# Mutations in a minibinder against O-acetyl-ADP-ribose deacetylase

The target is O-acetyl-ADP-ribose deacetylase.

Target sequence: MNPRIKLLRGDITKIAAGAIVNAANGSLLGGGGVDGAIHRAAGPGLLAECRTLGGCETGKAKLTKGYNLPAPYVIHAVGPVWRGGTGGEEALLAGAYRSALDLAAENGIRSVAFPNISTGVYGYPKDKAAAVAIRTVSNFLDGHPEMDKVIFVCFDEDNHRLYERRLGG

Starting binder sequence: RNEKQIDYLENPKFLFEMTLETKEEGNDKDTEIYLEEFKIFFSKLPKILNDDDEDDIELLAKMLKKLKDAGVLV

A model of the two together, with the target as the first chain:
Amino acid sequence: MNPRIKLLRGDITKIAAGAIVNAANGSLLGGGGVDGAIHRAAGPGLLAECRTLGGCETGKAKLTKGYNLPAPYVIHAVGPVWRGGTGGEEALLAGAYRSALDLAAENGIRSVAFPNISTGVYGYPKDKAAAVAIRTVSNFLDGHPEMDKVIFVCFDEDNHRLYERRLGG
Amino acid sequence: RNEKQIDYLENPKFLFEMTLETKEEGNDKDTEIYLEEFKIFFSKLPKILNDDDEDDIELLAKMLKKLKDAGVLV
């Protein structure tokens, strides 16, 4: 697997990458899971900036400052709700990852940490989501030598084990 | 009408929790920020909710009552 891809089990709010990615909902105004943890750790300035963005479409991403986070930026990416796999969910999930990576590149960000996107309340099957995430990041890195590192940060053991297996463990 | 996401209640849950937590800490500035966003969410409810959402309405009503009991809503 690409040596620029790293895997961690842990709390993404502690990661000092150039940007961390938030698994956001379309309002960008906070939610459960990793979204709530990021907003809590960043403080209310993040919410105030997110308010100015006017939401975000599924499959897209938007950039904010990191506020009280160790990472100077947050990239809020909106993944799809899983509806059985026939509603374009794969393309939308790949789009969320690619949109986040494109924003990082456009803003000179050289390291990006991703949570697991869409595998919580949105119901995307974890193994399928891992495959999409790894493929999308791998393809991006092949075309972007300026990106030094992408970190997959898994909160739960199931996702971590699936990523570990797919990344060559 | 009905453009709500499957997780549309996670936003007000987060805002509710942060409003109460910051109130308990005595951080009135932060409390006001989270409370204002919570109020904005509720201003949009007539466009979001329909007859099938009775459990959601009950949950939201409980949040409002708890905020009133905590003295953050008048």

All structures and binding outcomes here are computed predictions, with no affinity measurements behind them.

(1) E37->P + I40->L mutates helix 2 of the starting binder, which serves as the baseline. E37 lies against target L47 and forms a salt bridge with target R51, which I40 also touches. The candidate is far less likely to bind, by the model. P37 still meets R51 but has no charge to pair with it, and L40 makes no lasting contact. The lost salt bridge and proline's tendency to disrupt helices are both plausible causes.

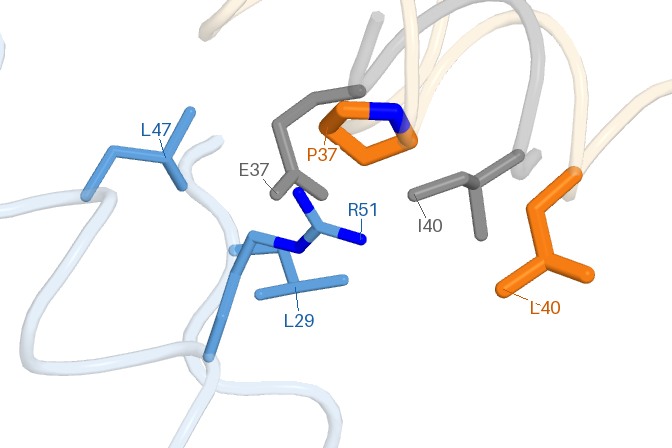
E37->P + I40->L near target L29, L47 and R51, with old side chains in gray, new ones in orange and target residues in blue. Dashes in these pictures mark polar contacts in a single prediction; the discussion ignores those that don't recur across predictions.

(2) E10->G + E37->V changes a helix 1 glutamate resting against target G31, along with the partner of target R51. The modelled interface deteriorates sharply, and the binder has no reliable placement. Valine cannot form the salt bridge and glycine makes helices more flexible, but their effects are not separable here.

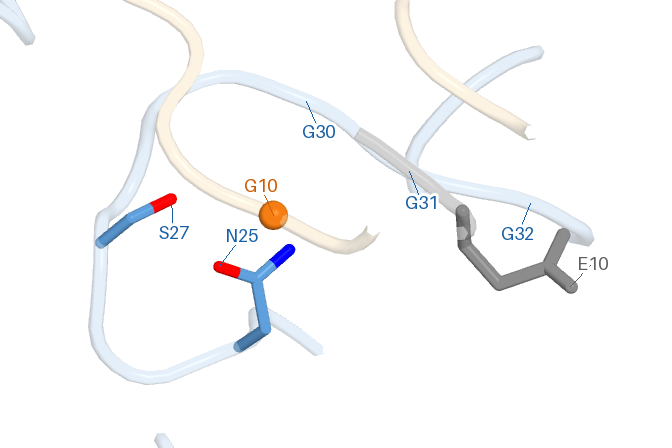
E10->G laid onto the baseline pose, near target N25, S27 and G30 to G32.

(3) E10->T + I40->W replaces the side chains touching target G31 and R51, respectively. Together they are predicted to diminish binding greatly, leaving the pose uncertain. Threonine is a poor helix former, and tryptophan may be too bulky beside R51.

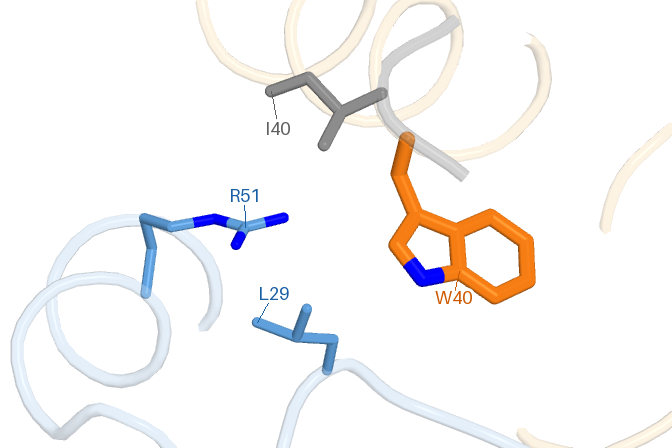
I40->W laid onto the baseline pose, near target L29 and R51.

(4) F14->V + E17->D acts on helix 1, where F14 covers target G30, G31, G36 and H39, and E17 forms a salt bridge with target R40. By the model, binding becomes much less likely, and no dependable pose emerges. Glycines leave backbone exposed for a flat ring to lie on, a surface that valine probably cannot cover. The shorter aspartate may also fall short of R40.

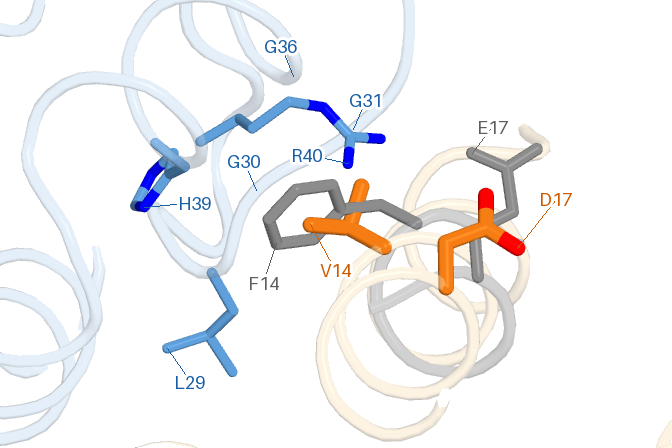
F14->V + E17->D beside target G30, G31, G36, H39 and R40.

(5) I6->L + I40->L exchanges two isoleucines for their isomer. I6, in helix 1, sits against target V81 and Y122, and I40 against target R51. The modelled interface deteriorates. L6 keeps the same partners while L40 only grazes R51, so looser packing at position 40 may contribute, although a poorer fit at position 6 is not excluded.

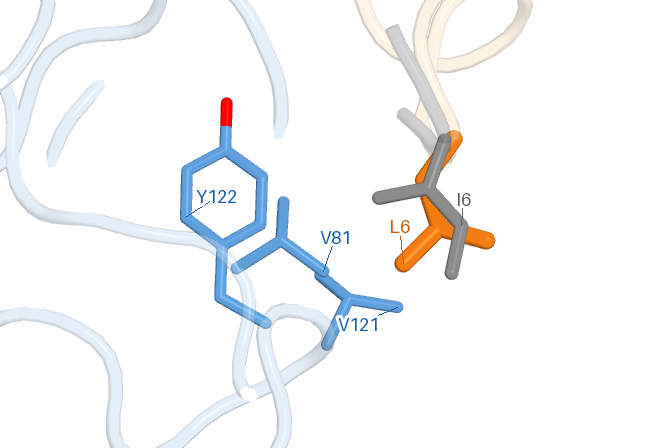
I6->L beside target V81, V121 and Y122.

(6) P12->V + L15->Y alters helix 1, where P12 has no persistent target contact and L15 brushes target L29 and L47. Predicted binding is essentially unchanged, and the baseline stays. Y15 hydrogen-bonds to the L29 backbone and leans on L47, while V12 remains clear of the target. Binder N11 loses its own bond to that backbone and binder Y34 loses L47, which suggests that the tyrosine mostly takes over existing interactions.

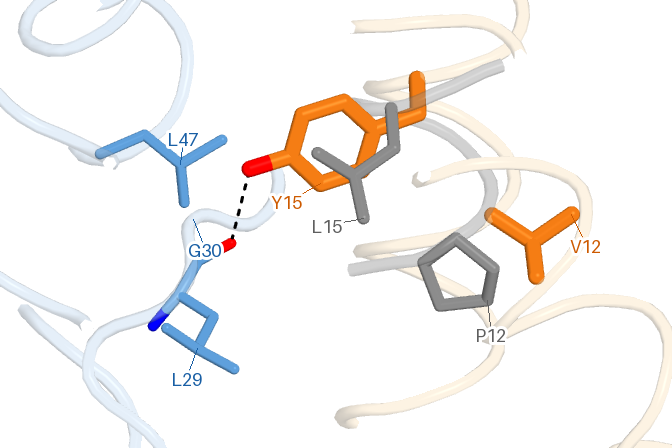
P12->V + L15->Y with target L29, G30 and L47.

(7) I6->Q + Y34->W replaces the isoleucine against target V81 and Y122 and the helix 2 tyrosine against target P44 and L47. The model finds this candidate far less likely to bind and cannot place it with confidence. Glutamine brings a polar group to a hydrophobic patch, and tryptophan may overfill the tyrosine's space.

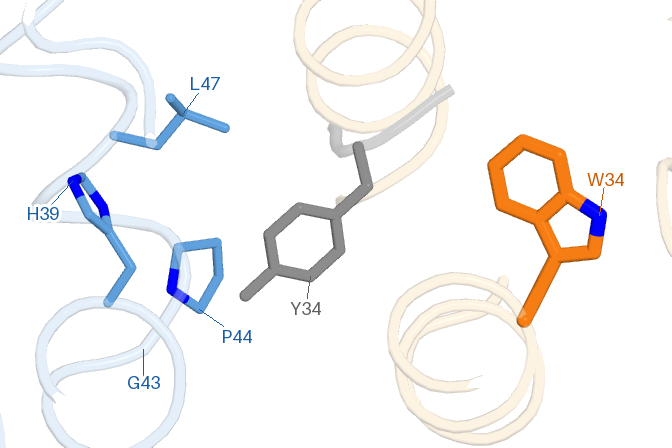
Y34->W laid onto the baseline pose, near target H39, G43, P44 and L47.

(8) F14->Y + Y34->V adds a hydroxyl to the ring over the target's glycines and removes the ring beside target P44 and L47. The modelled interface deteriorates severely, with no settled pose. The hydroxyl may lack room or a bonding partner, and valine may be too short to span its site.

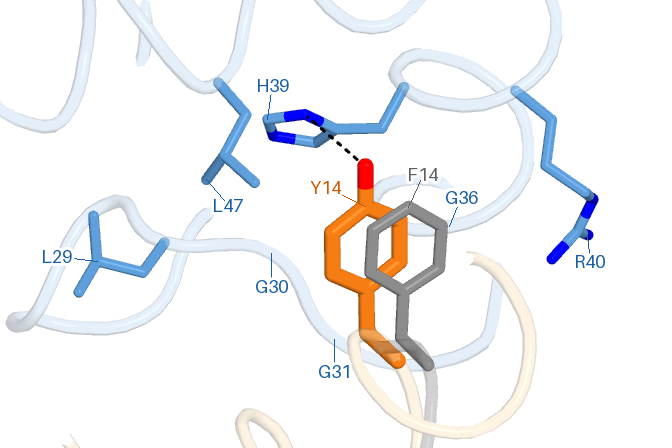
F14->Y among target L29, G30, G31, G36, H39, R40 and L47.

(9) D7->N + Y34->E mutates a helix 1 aspartate that touches and hydrogen-bonds to target Y122, plus the tyrosine on target P44 and L47. Predicted binding diminishes steeply and the placement is unreliable. Asparagine is a weaker hydrogen-bond acceptor than aspartate, and glutamate's charge probably suits the nonpolar proline and leucine poorly.

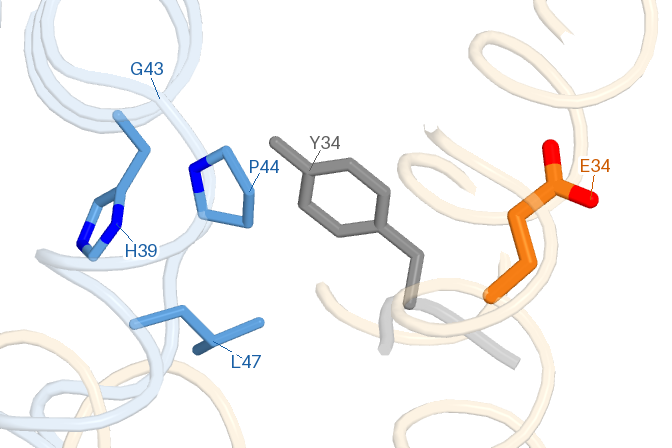
Y34->E laid onto the baseline pose, near target H39, G43, P44 and L47.

(10) F14->T + E17->D puts threonine in place of the ring on target G30, G31, G36 and H39, and shortens the partner of target R40. Binding is much less likely, by the model, which again settles on no pose. As in candidate 4, a small branched residue may leave the glycine surface uncovered, but the shared E17->D could explain both results.

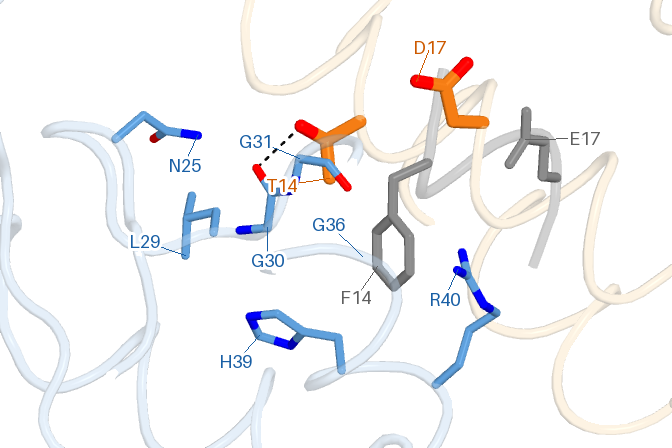
F14->T + E17->D beside target G30, G31, G36, H39 and R40.

(11) D7->T + Y34->I changes the residues meeting target Y122 and the target P44/L47 patch. The modelled interface deteriorates markedly, and the binder's position is uncertain. Isoleucine's hydrophobicity may not replace the tyrosine's shape, and threonine lacks the carboxylate that engaged Y122.

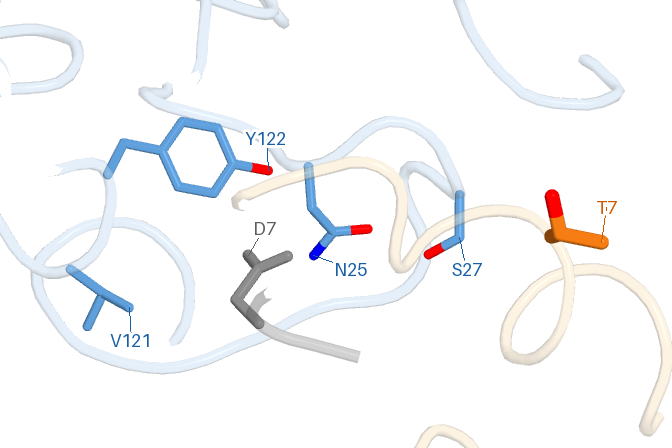
D7->T laid onto the baseline pose, near target N25, S27, V121 and Y122.

(12) D7->M + N11->Q replaces two polar residues of helix 1. D7 bonds to target Y122, while N11 touches target L29 and hydrogen-bonds to the backbone of L29 and G30. The pair is predicted to diminish binding. M7 lies against target N25 and S27 instead, and Q11 still touches L29 but bonds to S27. The new contacts apparently do not repay the lost hydrogen bonds.

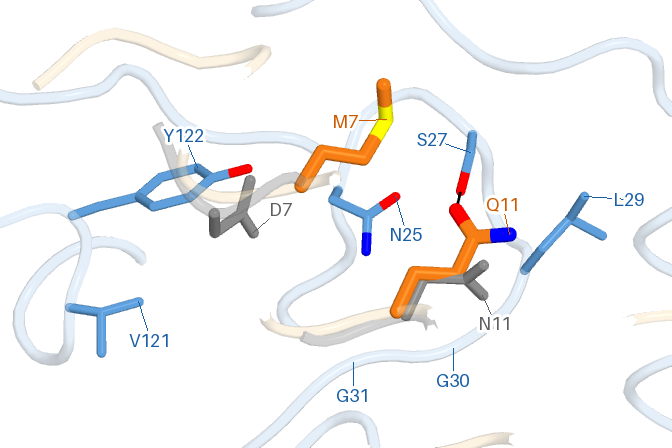
D7->M + N11->Q with target N25, S27, L29, G30 and Y122.

(13) D7->E + F14->L lengthens the acid at target Y122 and makes the residue over the target's glycines aliphatic. This candidate is far less likely to bind, by the model, and has no trustworthy pose. Although charge and hydrophobicity are preserved, glutamate may overreach and leucine lacks a flat face.

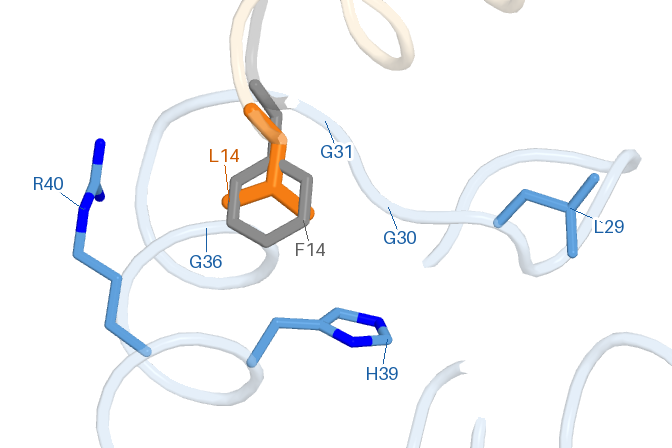
F14->L among target L29, G30, G31, G36, H39 and R40.

(14) D7->T + E10->F removes the helix 1 acids that contact target Y122 and G31. Predicted binding falls sharply, and no pose is well supported. Phenylalanine may crowd the target's glycine loop, though D7->T, shared with candidate 11, could suffice.

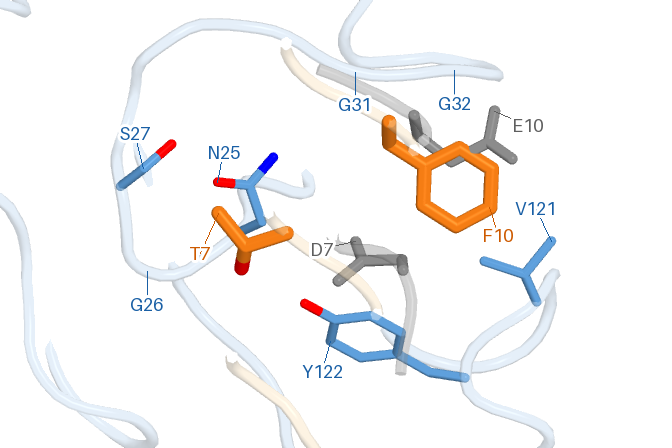
D7->T + E10->F near target N25, G31, G32 and Y122.

(15) D7->M + E37->Y replaces the acids paired with target Y122 and R51. The modelled interface deteriorates greatly. M7 again meets target N25 and S27, and Y37 rests on target L47 and R51 without a salt bridge. The decline exceeds that of candidate 12, which also carries M7, consistent with position 37 needing its negative charge.

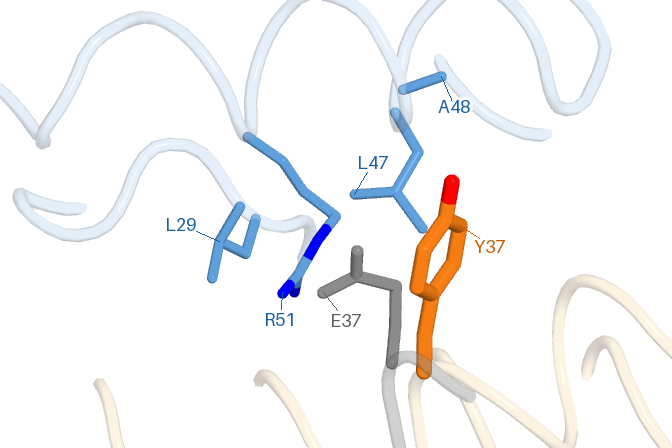
E37->Y beside target L29, L47, A48 and R51.

(16) E10->G + P12->V removes the side chain against target G31 and replaces the helix 1 proline, which has no regular target contact. The mutations are predicted to boost binding, and both enter the baseline. G10 lightly touches target G30 to G32, and V12 stays off the interface. Binder R1 gains a backbone hydrogen bond with target R83, and binder E3 reaches target T58 and V81, but these contacts also appear in candidate 1 and cannot alone explain the gain. Glycine may let the helix sit closer to the loop, while removing proline may steady it. Neither mutation is tested alone, but the contrast with candidate 2 points toward E37->V as the likelier liability there.

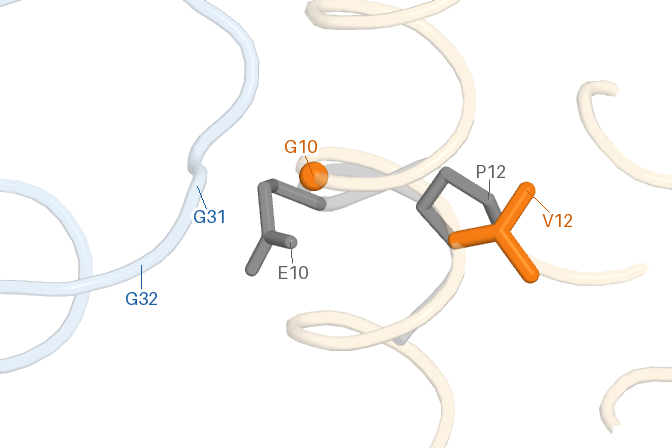
E10->G + P12->V with target G31 and G32.

(17) E3->D + D30->S is made on the new baseline. E3, in helix 1, hydrogen-bonds to target T58 and touches target V81, while D30, in helix 2, rests on target P44. The modelled interface improves, and both mutations are retained. D3 keeps V81 and trades the T58 bond for a salt bridge with target R83, while S30 only skims P44. The new charge pair is a plausible cause, though removing a charge beside the nonpolar proline may also help.

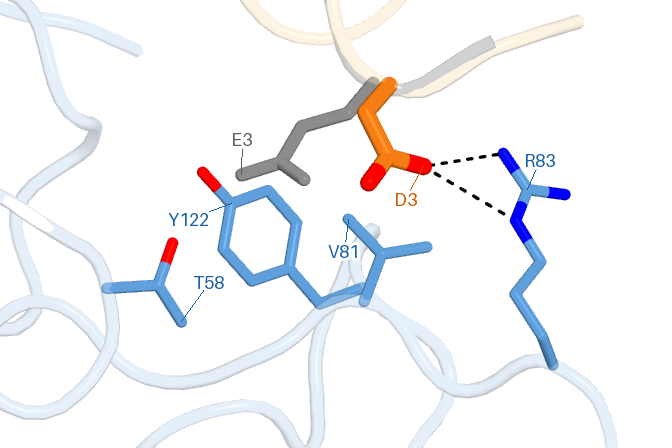
E3->D beside target T58, V81, R83 and Y122.

Candidate 17 is the best design overall, carrying E3->D + E10->G + P12->V + D30->S. It has a confidently modelled interface and is predicted to bind better than the starting binder.

Final sequence: RNDKQIDYLGNVKFLFEMTLETKEEGNDKSTEIYLEEFKIFFSKLPKILNDDDEDDIELLAKMLKKLKDAGVLV

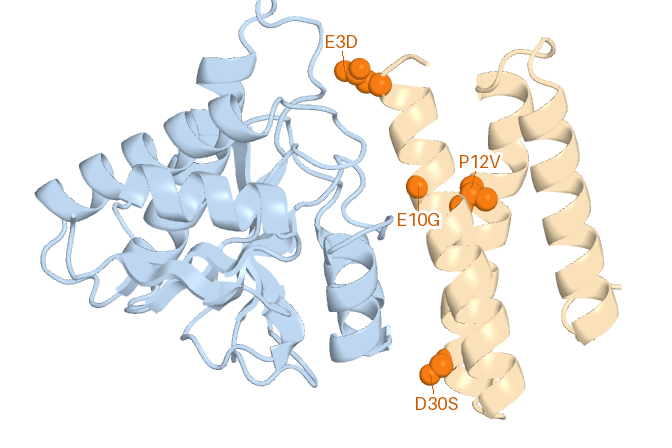
The final complex, with the target in pale blue, the binder in pale orange and side chains that differ from the start as orange spheres.

Because every candidate pairs two mutations, preferences at single positions are inferred. The predictions favor binder acids facing the target's arginines: D3 at R83, E17 and E21 at R40, and E37 at R51. They favor phenylalanine at position 14 over target G30, G31, G36 and H39, tyrosine at 34 on target P44 and L47, and isoleucine at 6 against target V121 and Y122. Short polar side chains supply hydrogen bonds, D7 to target Y122 and N11 to target N25, S27 and the G30 backbone. Binder M18, I33 and F41, never varied, add packing against target R40, P44 and L29, respectively. At the margins, the model favors glycine at 10 together with valine at 12, and accepts serine at 30. It disfavors every candidate that removes the charge at 37, shortens E17, or replaces I6, D7, F14, Y34 or I40, even with a chemically similar residue.